Antibody substitutions against a GIY-YIG nuclease family protein

The target, a GIY-YIG nuclease family protein from Alphaproteobacteria: MAGNYVVLREEPAGFTVVLAGTSEDLSGARTKWRKAARDQSSTHVFTRLNVSRAVRVAEHDDLVAHYRPKVSSEAEA

The starting antibody Fv, with heavy (H:) and light (L:) chains each numbered sequentially: VH: QVQLQQSGPGLVKPSQTLSLTCAISGDSITSYHRSWNWIRQSPSRGLEWLGRIYYDSSWKNDYALSVKSRITINPDTSKNQFSLQLNSVTPEDTAVYYCARFRTGRLGLSSIWGQGTLVTVSS VL: DIQMTQSPSSLSASVGDRVTITCRASQTIFIFLAWYQQKPGKAPKLLIYAGSNLESGVPSRFSGSGSGTDFTLTISSLQPEDFATYYCQQYLSTLTFGQGTKVEIK

Predicted complex (target, then binder):
Amino acid sequence: MAGNYVVLREEPAGFTVVLAGTSEDLSGARTKWRKAARDQSSTHVFTRLNVSRAVRVAEHDDLVAHYRPKVSSEAEA
Amino acid sequence: QVQLQQSGPGLVKPSQTLSLTCAISGDSITSYHRSWNWIRQSPSRGLEWLGRIYYDSSWKNDYALSVKSRITINPDTSKNQFSLQLNSVTPEDTAVYYCARFRTGRLGLSSIWGQGTLVTVSS
Amino acid sequence: DIQMTQSPSSLSASVGDRVTITCRASQTIFIFLAWYQQKPGKAPKLLIYAGSNLESGVPSRFSGSGSGTDFTLTISSLQPEDFATYYCQQYLSTLTFGQGTKVEIK
């Protein structure tokens, strides 16, 4: 299923968004989630199903603007 | 058992600096997975988080946007204390001020609060 | 900063009533939402964390629900000791409190 995702790292004083992304198939994004766990010590993933590409891109841009993830992510082409 | 003891003056004149101190017993200010916070409360605004510091390889701070231009929170590791300084106060800064330790882990949260200090800003 | 808006600001209720308080975040905070109870002259007491998890020692008549931006605190049968002010608080990246909801005796 297509959707948006956000990867977080637990911090002493809260949580840091380390990666935000979109995928046409969220099961295929697990490779990126595992990489973030290894490289950024991420601890949580939240997903939201979203079948519209235009809405996924807009939601992604909003998440990036609000949370400024440490790992660069790109909207789907 | 962890306790937070507040100290500082209860009356401050407008345009001056409000200063408070929170002494920590039963815990270390440099322990990880903890943050050291200041919160204030007034009848008109309810509870308002002002900011925090915490140690993670170095001292880190976060300040509420509403006070960011006027606030400083500093650690004093030798005394196991942390302070609040709020510059250029007005009567709208009159409130009960609390220090608090917050711990987060996984999804959880815990808090330990100081006794509260009423600070009145008046000429 | 993430804005937290509570509703209602106050309510009057009788012992035994079901009370519902809502909290809305200006952006998603996922599940990182806590509820506090505060009685006059005392520091706030944590009731619920992660949207729905009861803190130890909190009576089961308190429950929390919601995720994302919309959260609800429910007291299933109001007791005399429950007349207090209730606050929501997000703890995702910084901390912010809602403006509070005062629950008063009808």

All structures and binding effects here are computational predictions, not experimental measurements.

1. Problem: The template, our best design so far, is initially the starting antibody, whose contacts are unknown because it has no reliable pose. Could you say whether L:F30L with L:L92P, in CDR-L1 and CDR-L3, is likely to hurt the interaction? Solution: Yes, it likely does. This candidate's pose is also uncertain, so contacts offer no explanation.

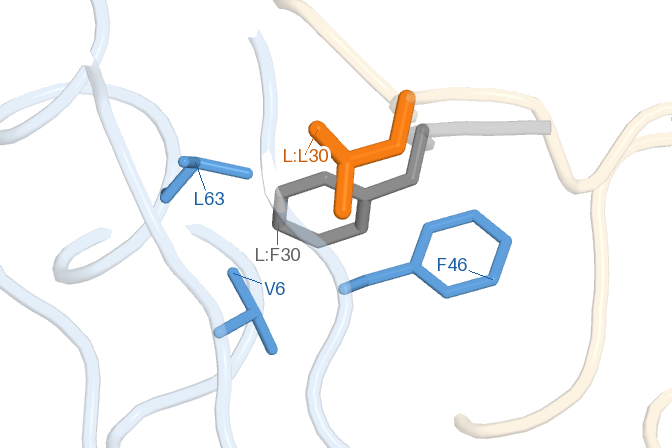
L:F30L near target V6, F46 and L63, with the old binder overlaid on the new pose (old side chain gray, new orange, target blue). Each close-up shows one of several predicted models, with close polar atoms joined by dashes; the discussion ignores those that don't recur across predictions.

2. Problem: Does H:T104S in CDR-H3, with L:F32K in CDR-L1, weaken or strengthen association? Solution: It is predicted to weaken it. Losing a methyl group and trading a ring for a charge yields no dependable pose.

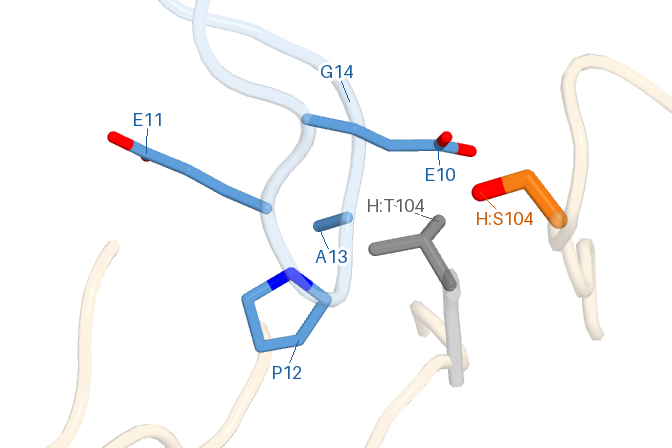
H:T104S beside target E10 through G14.

3. Problem: What is the effect of shrinking two light-chain side chains with L:F30V and L:L92V? Solution: Negative, by prediction. Neither valine can be placed against the target with confidence.

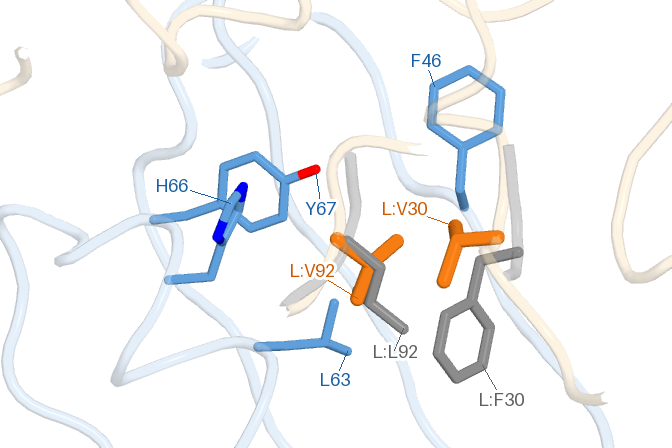
L:F30V and L:L92V, overlaid on the new pose, near target F46, L63, H66 and Y67.

4. Problem: True or false: H:D56E, lengthening a CDR-H2 acid, with L:F30W, enlarging a ring, loosens binding. Solution: True, in the model. The pose remains unresolved.

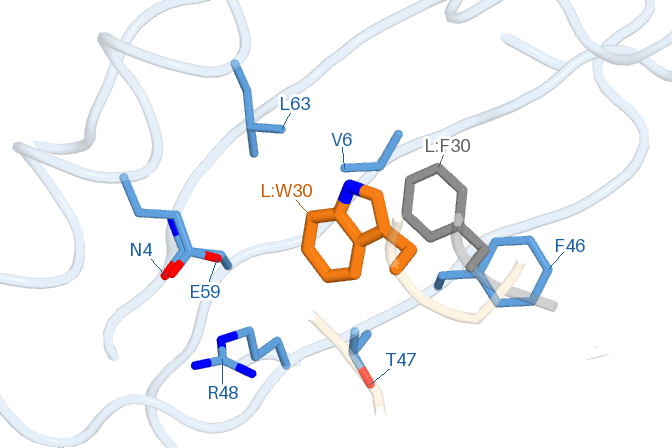
L:F30W near target V6, F46 and L63.

5. Problem: Would L:F30W disrupt binding if paired instead with H:R34K, which keeps a positive charge in CDR-H1? Solution: Yes, predicted binding falls, again without a trustworthy pose. Tryptophan is a suspect, but it is never tested alone.

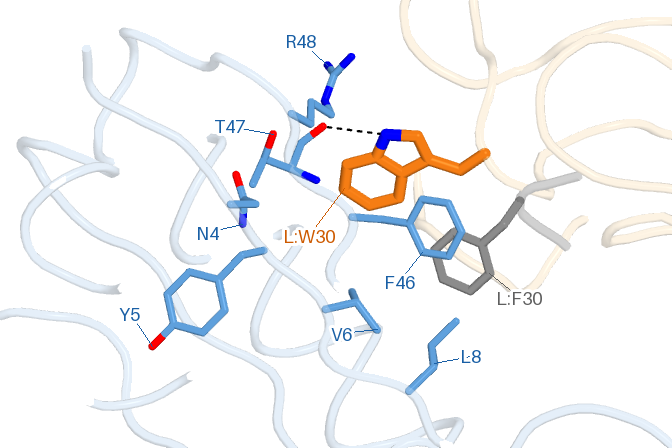
L:F30W near target V6, L8 and F46.

6. Problem: Do the aromatic substitutions H:H33F, in CDR-H1, and H:T104W help or hurt? Solution: They are predicted to hurt. The added hydrophobic bulk finds no definite site.

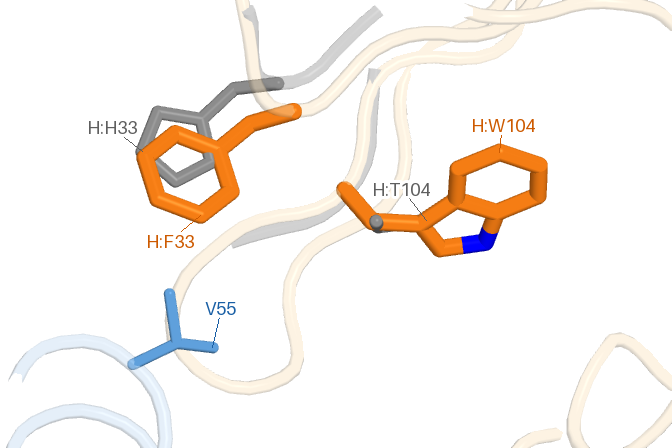
H:T104W and H:H33F, overlaid on the new pose, with target V55.

7. Problem: Is H:R34Y with H:Y54V, adding a ring to CDR-H1 and removing one from CDR-H2, likely to harm the interaction? Solution: Yes, it likely is, though no settled pose shows why.

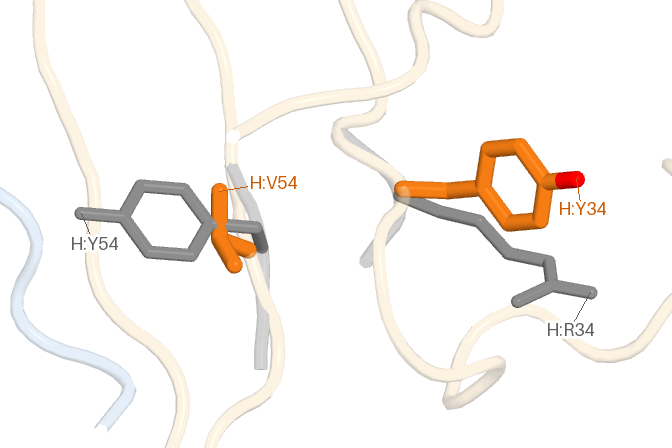
H:Y54V and H:R34Y, overlaid on the new pose, with no target residue near enough to draw.

8. Problem: Does enlarging two CDR-L1 rings with L:F30W and L:F32Y weaken or strengthen association? Solution: Computed association weakens. The placement stays uncertain, and neither substitution is carried forward.

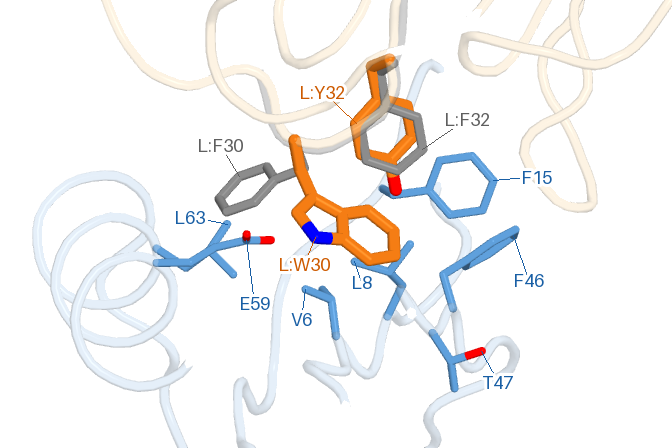
L:F30W and L:F32Y, overlaid on the new pose, near target V6, L8, F15 and F46.

9. Problem: What is the effect of H:S35V, in CDR-H1, with L:L92F, where neither old residue has a known contact? Solution: Positive, by prediction, and this candidate becomes the template. A credible pose appears, with H:V35 against target A13. L:F92 packs against target L8, F15 and Y67 and shares a backbone-to-backbone hydrogen bond with F15. The ring plausibly anchors this hydrophobic patch better than leucine, proline or valine, although H:V35 may share the credit.

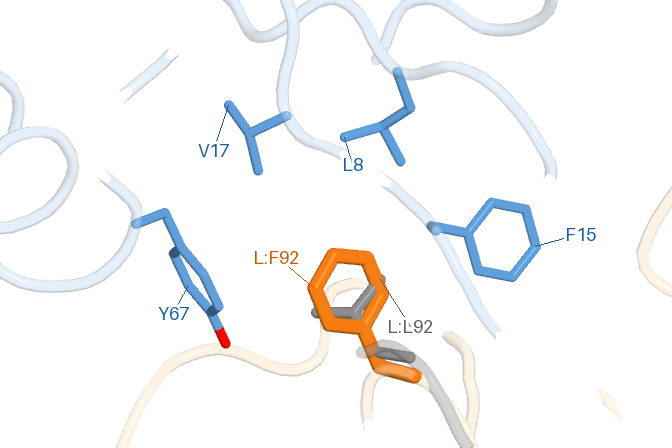
L:L92F among target L8, F15, V17 and Y67.

10. Problem: H:T104 grazes target E10, E11 and P12, while L:F32 rests on target F15 and F46. True or false: H:T104I with L:F32I binds less tightly than the template. Solution: False; predicted binding is much tighter, and both are kept. H:I104 packs against target E10, A13 and F15, while L:I32 retains only F15. H:L107 and L:Y91 also settle onto F15, and the H:L107 backbone hydrogen-bonds to E10, though H:D56 leaves target P12. Enclosing F15 in nonpolar side chains probably drives the gain, but the two substitutions cannot be separated.

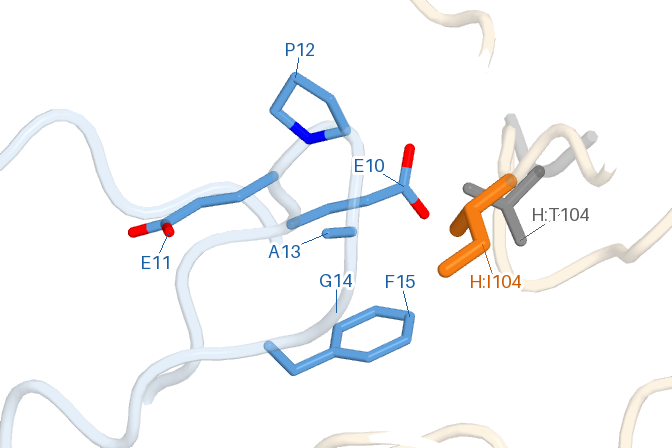
H:T104I beside target E10, A13 and F15.

11. Problem: In CDR-L1, L:I29 brushes target Y67 and L:I32 lies against target F15. Would L:I29G with L:I32P disrupt binding? Solution: Yes, severely, in the prediction, and the pose becomes unreliable. Glycine adds flexibility while proline restricts the backbone, so either may distort the loop.

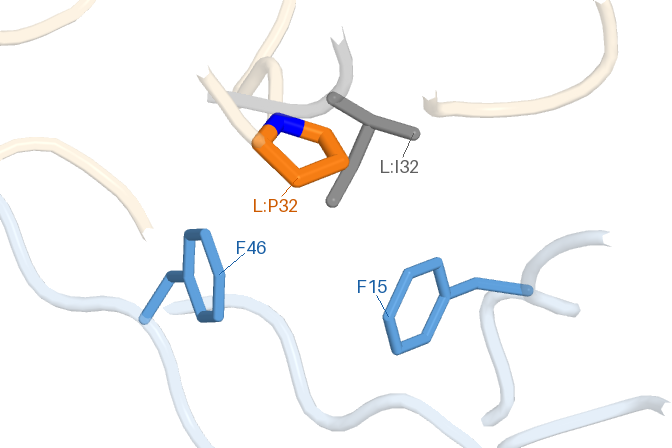
L:I32P near target F15 and F46.

12. Problem: In CDR-H3, H:G105 scarcely reaches target E10, to which the H:R106 backbone hydrogen-bonds. Do H:G105R and H:R106N help or hurt? Solution: They are predicted to help, and both enter the template. H:N106 preserves the backbone bond and adds a hydrogen bond to target H44, while H:V35 gains target P12. The short amide may suit H44 better than arginine. H:R105 still only skims E10, so a salt bridge is not a supported explanation.

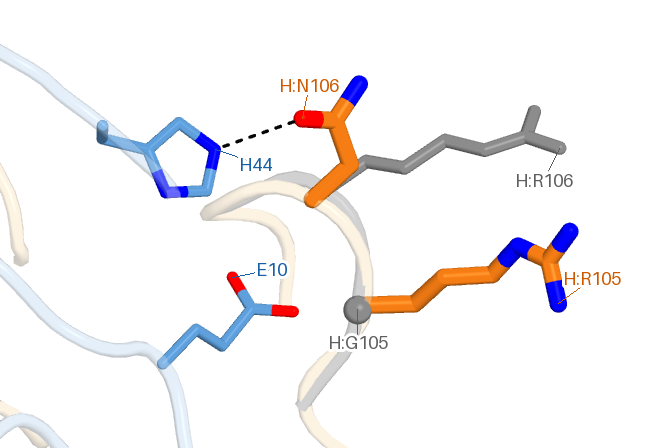
H:R106N and H:G105R with target E10 and H44.

13. Problem: Neither H:I29 in CDR-H1 nor H:S111 in CDR-H3 touches the target consistently. Is H:I29V with H:S111A likely to hurt? Solution: No, the interaction probably stays about the same, and the template stands. Neither new residue makes steady contact, which presumably explains the tolerance.

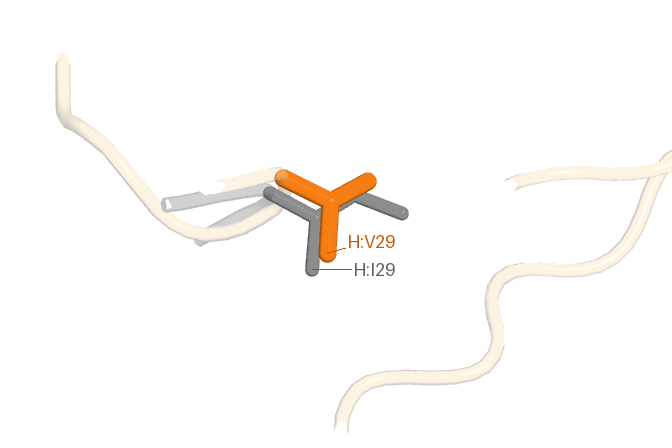
H:I29V, with no target residue near enough to draw.

14. Problem: H:H33 grazes target P12, and L:T94 in CDR-L3 has no lasting contact. Does H:H33R with L:T94N weaken or strengthen association? Solution: Neither, by prediction, so the template is unchanged. H:R33 packs against P12, while L:N94 finds no steady partner. An extra contact evidently need not bring a net gain.

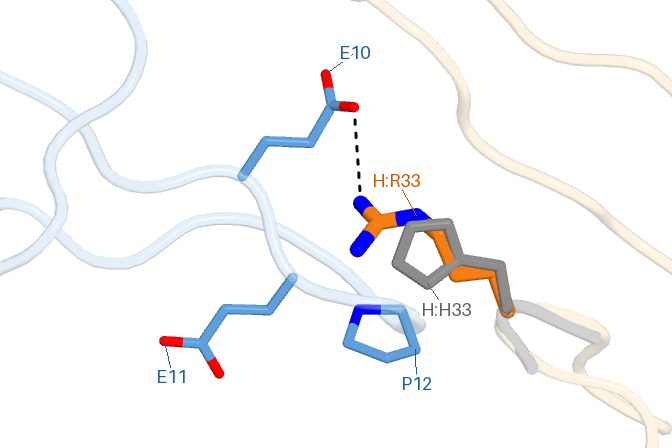
H:H33R beside target E10, E11 and P12.

15. Problem: H:N106 hydrogen-bonds to target H44, H:L107 packs against target F15, H44 and F46, and both backbones bond to target E10. What is the effect of H:N106Y with H:L107N? Solution: Negative, in the model. The backbone bonds survive, but H:Y106 loses the H44 bond. H:N107 bonds to and packs against H44, yet gives up F15 and F46, and H:V35 loses target P12. A polar amide is probably a poor replacement for leucine against aromatic rings.

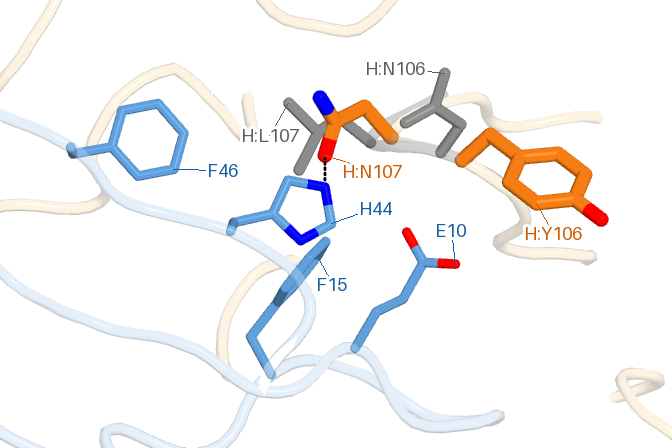
H:L107N and H:N106Y with target E10, F15, H44 and F46.

16. Problem: L:I31 in CDR-L1 leans on target F46, and L:Y91 in CDR-L3 on target F15. True or false: L:I31R with L:Y91V binds less tightly. Solution: True, and the predicted loss is large. L:R31 still packs against F46, but L:V91 only brushes target A13, G14 and F15, and H:I104 loses A13. Valine seems too short to cover F15, though the new charge beside F46 may also cost something.

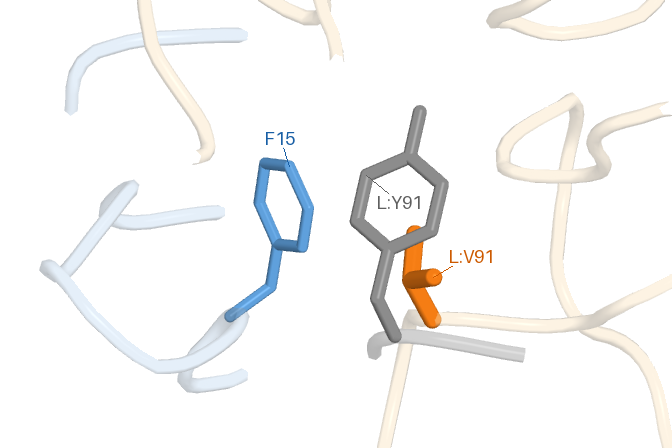
L:Y91V beside target F15.

17. Problem: H:R52 in CDR-H2 packs against target A13 and hydrogen-bonds to its backbone. L:F92 contacts target L8, F15, V17 and Y67. Would H:R52E with L:F92W disrupt binding? Solution: Yes, predicted binding drops sharply. H:E52 loses the bond and hardly reaches A13, while L:W92 keeps the phenylalanine's contacts. CDR-L1 contacts shift: L:Q27 loses its packing and hydrogen bond with Y67, L:T28 and L:F30 pack there, and L:F30 leaves L8. Glutamate cannot donate a hydrogen bond as arginine does, and tryptophan may crowd its neighbors, so either could be responsible.

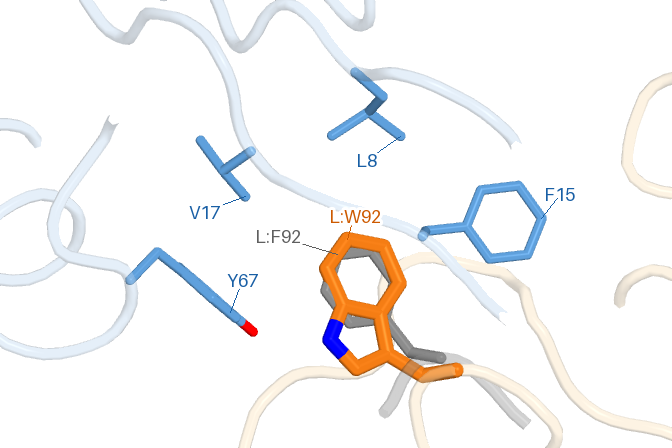
L:F92W among target L8, F15, V17 and Y67.

The best design is candidate 12, carrying H:S35V, H:T104I, H:G105R, H:R106N, L:F32I and L:L92F. It has a confidently modelled interface and is predicted to bind far better than the start.

Its sequence: VH: QVQLQQSGPGLVKPSQTLSLTCAISGDSITSYHRVWNWIRQSPSRGLEWLGRIYYDSSWKNDYALSVKSRITINPDTSKNQFSLQLNSVTPEDTAVYYCARFRIRNLGLSSIWGQGTLVTVSS VL: DIQMTQSPSSLSASVGDRVTITCRASQTIFIILAWYQQKPGKAPKLLIYAGSNLESGVPSRFSGSGSGTDFTLTISSLQPEDFATYYCQQYFSTLTFGQGTKVEIK

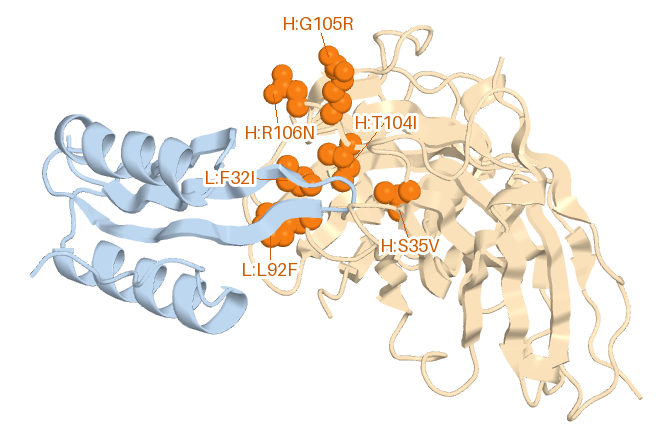
The final complex, with the target pale blue, the binder pale orange and the substituted side chains as orange spheres.

What does this target want? Above all, the predictions favor hydrophobic cover for its strand residue F15: aliphatic side chains at H:I104, H:L107 and L:I32, and rings at L:Y91 and L:F92. The patch extends through L:I31 on target F46 and L:F30 on target V6, L8, F46 and L63. The target's P12–A13 loop is met by small, nonpolar H:V35 and aromatic H:Y54.

They also favor well-placed hydrogen bonds: H:R52 to the target's A13 backbone, H:N106 to target H44, the H:N106 and H:L107 backbones to target E10, and L:Q27 and the L:T28 backbone to target Y67.

They disfavor glycine and proline at L:29 and L:32, a polar H:107, a small L:91, and an acidic H:52 alongside a bulkier L:92. Because every candidate pairs two substitutions, these preferences for individual positions remain inferences.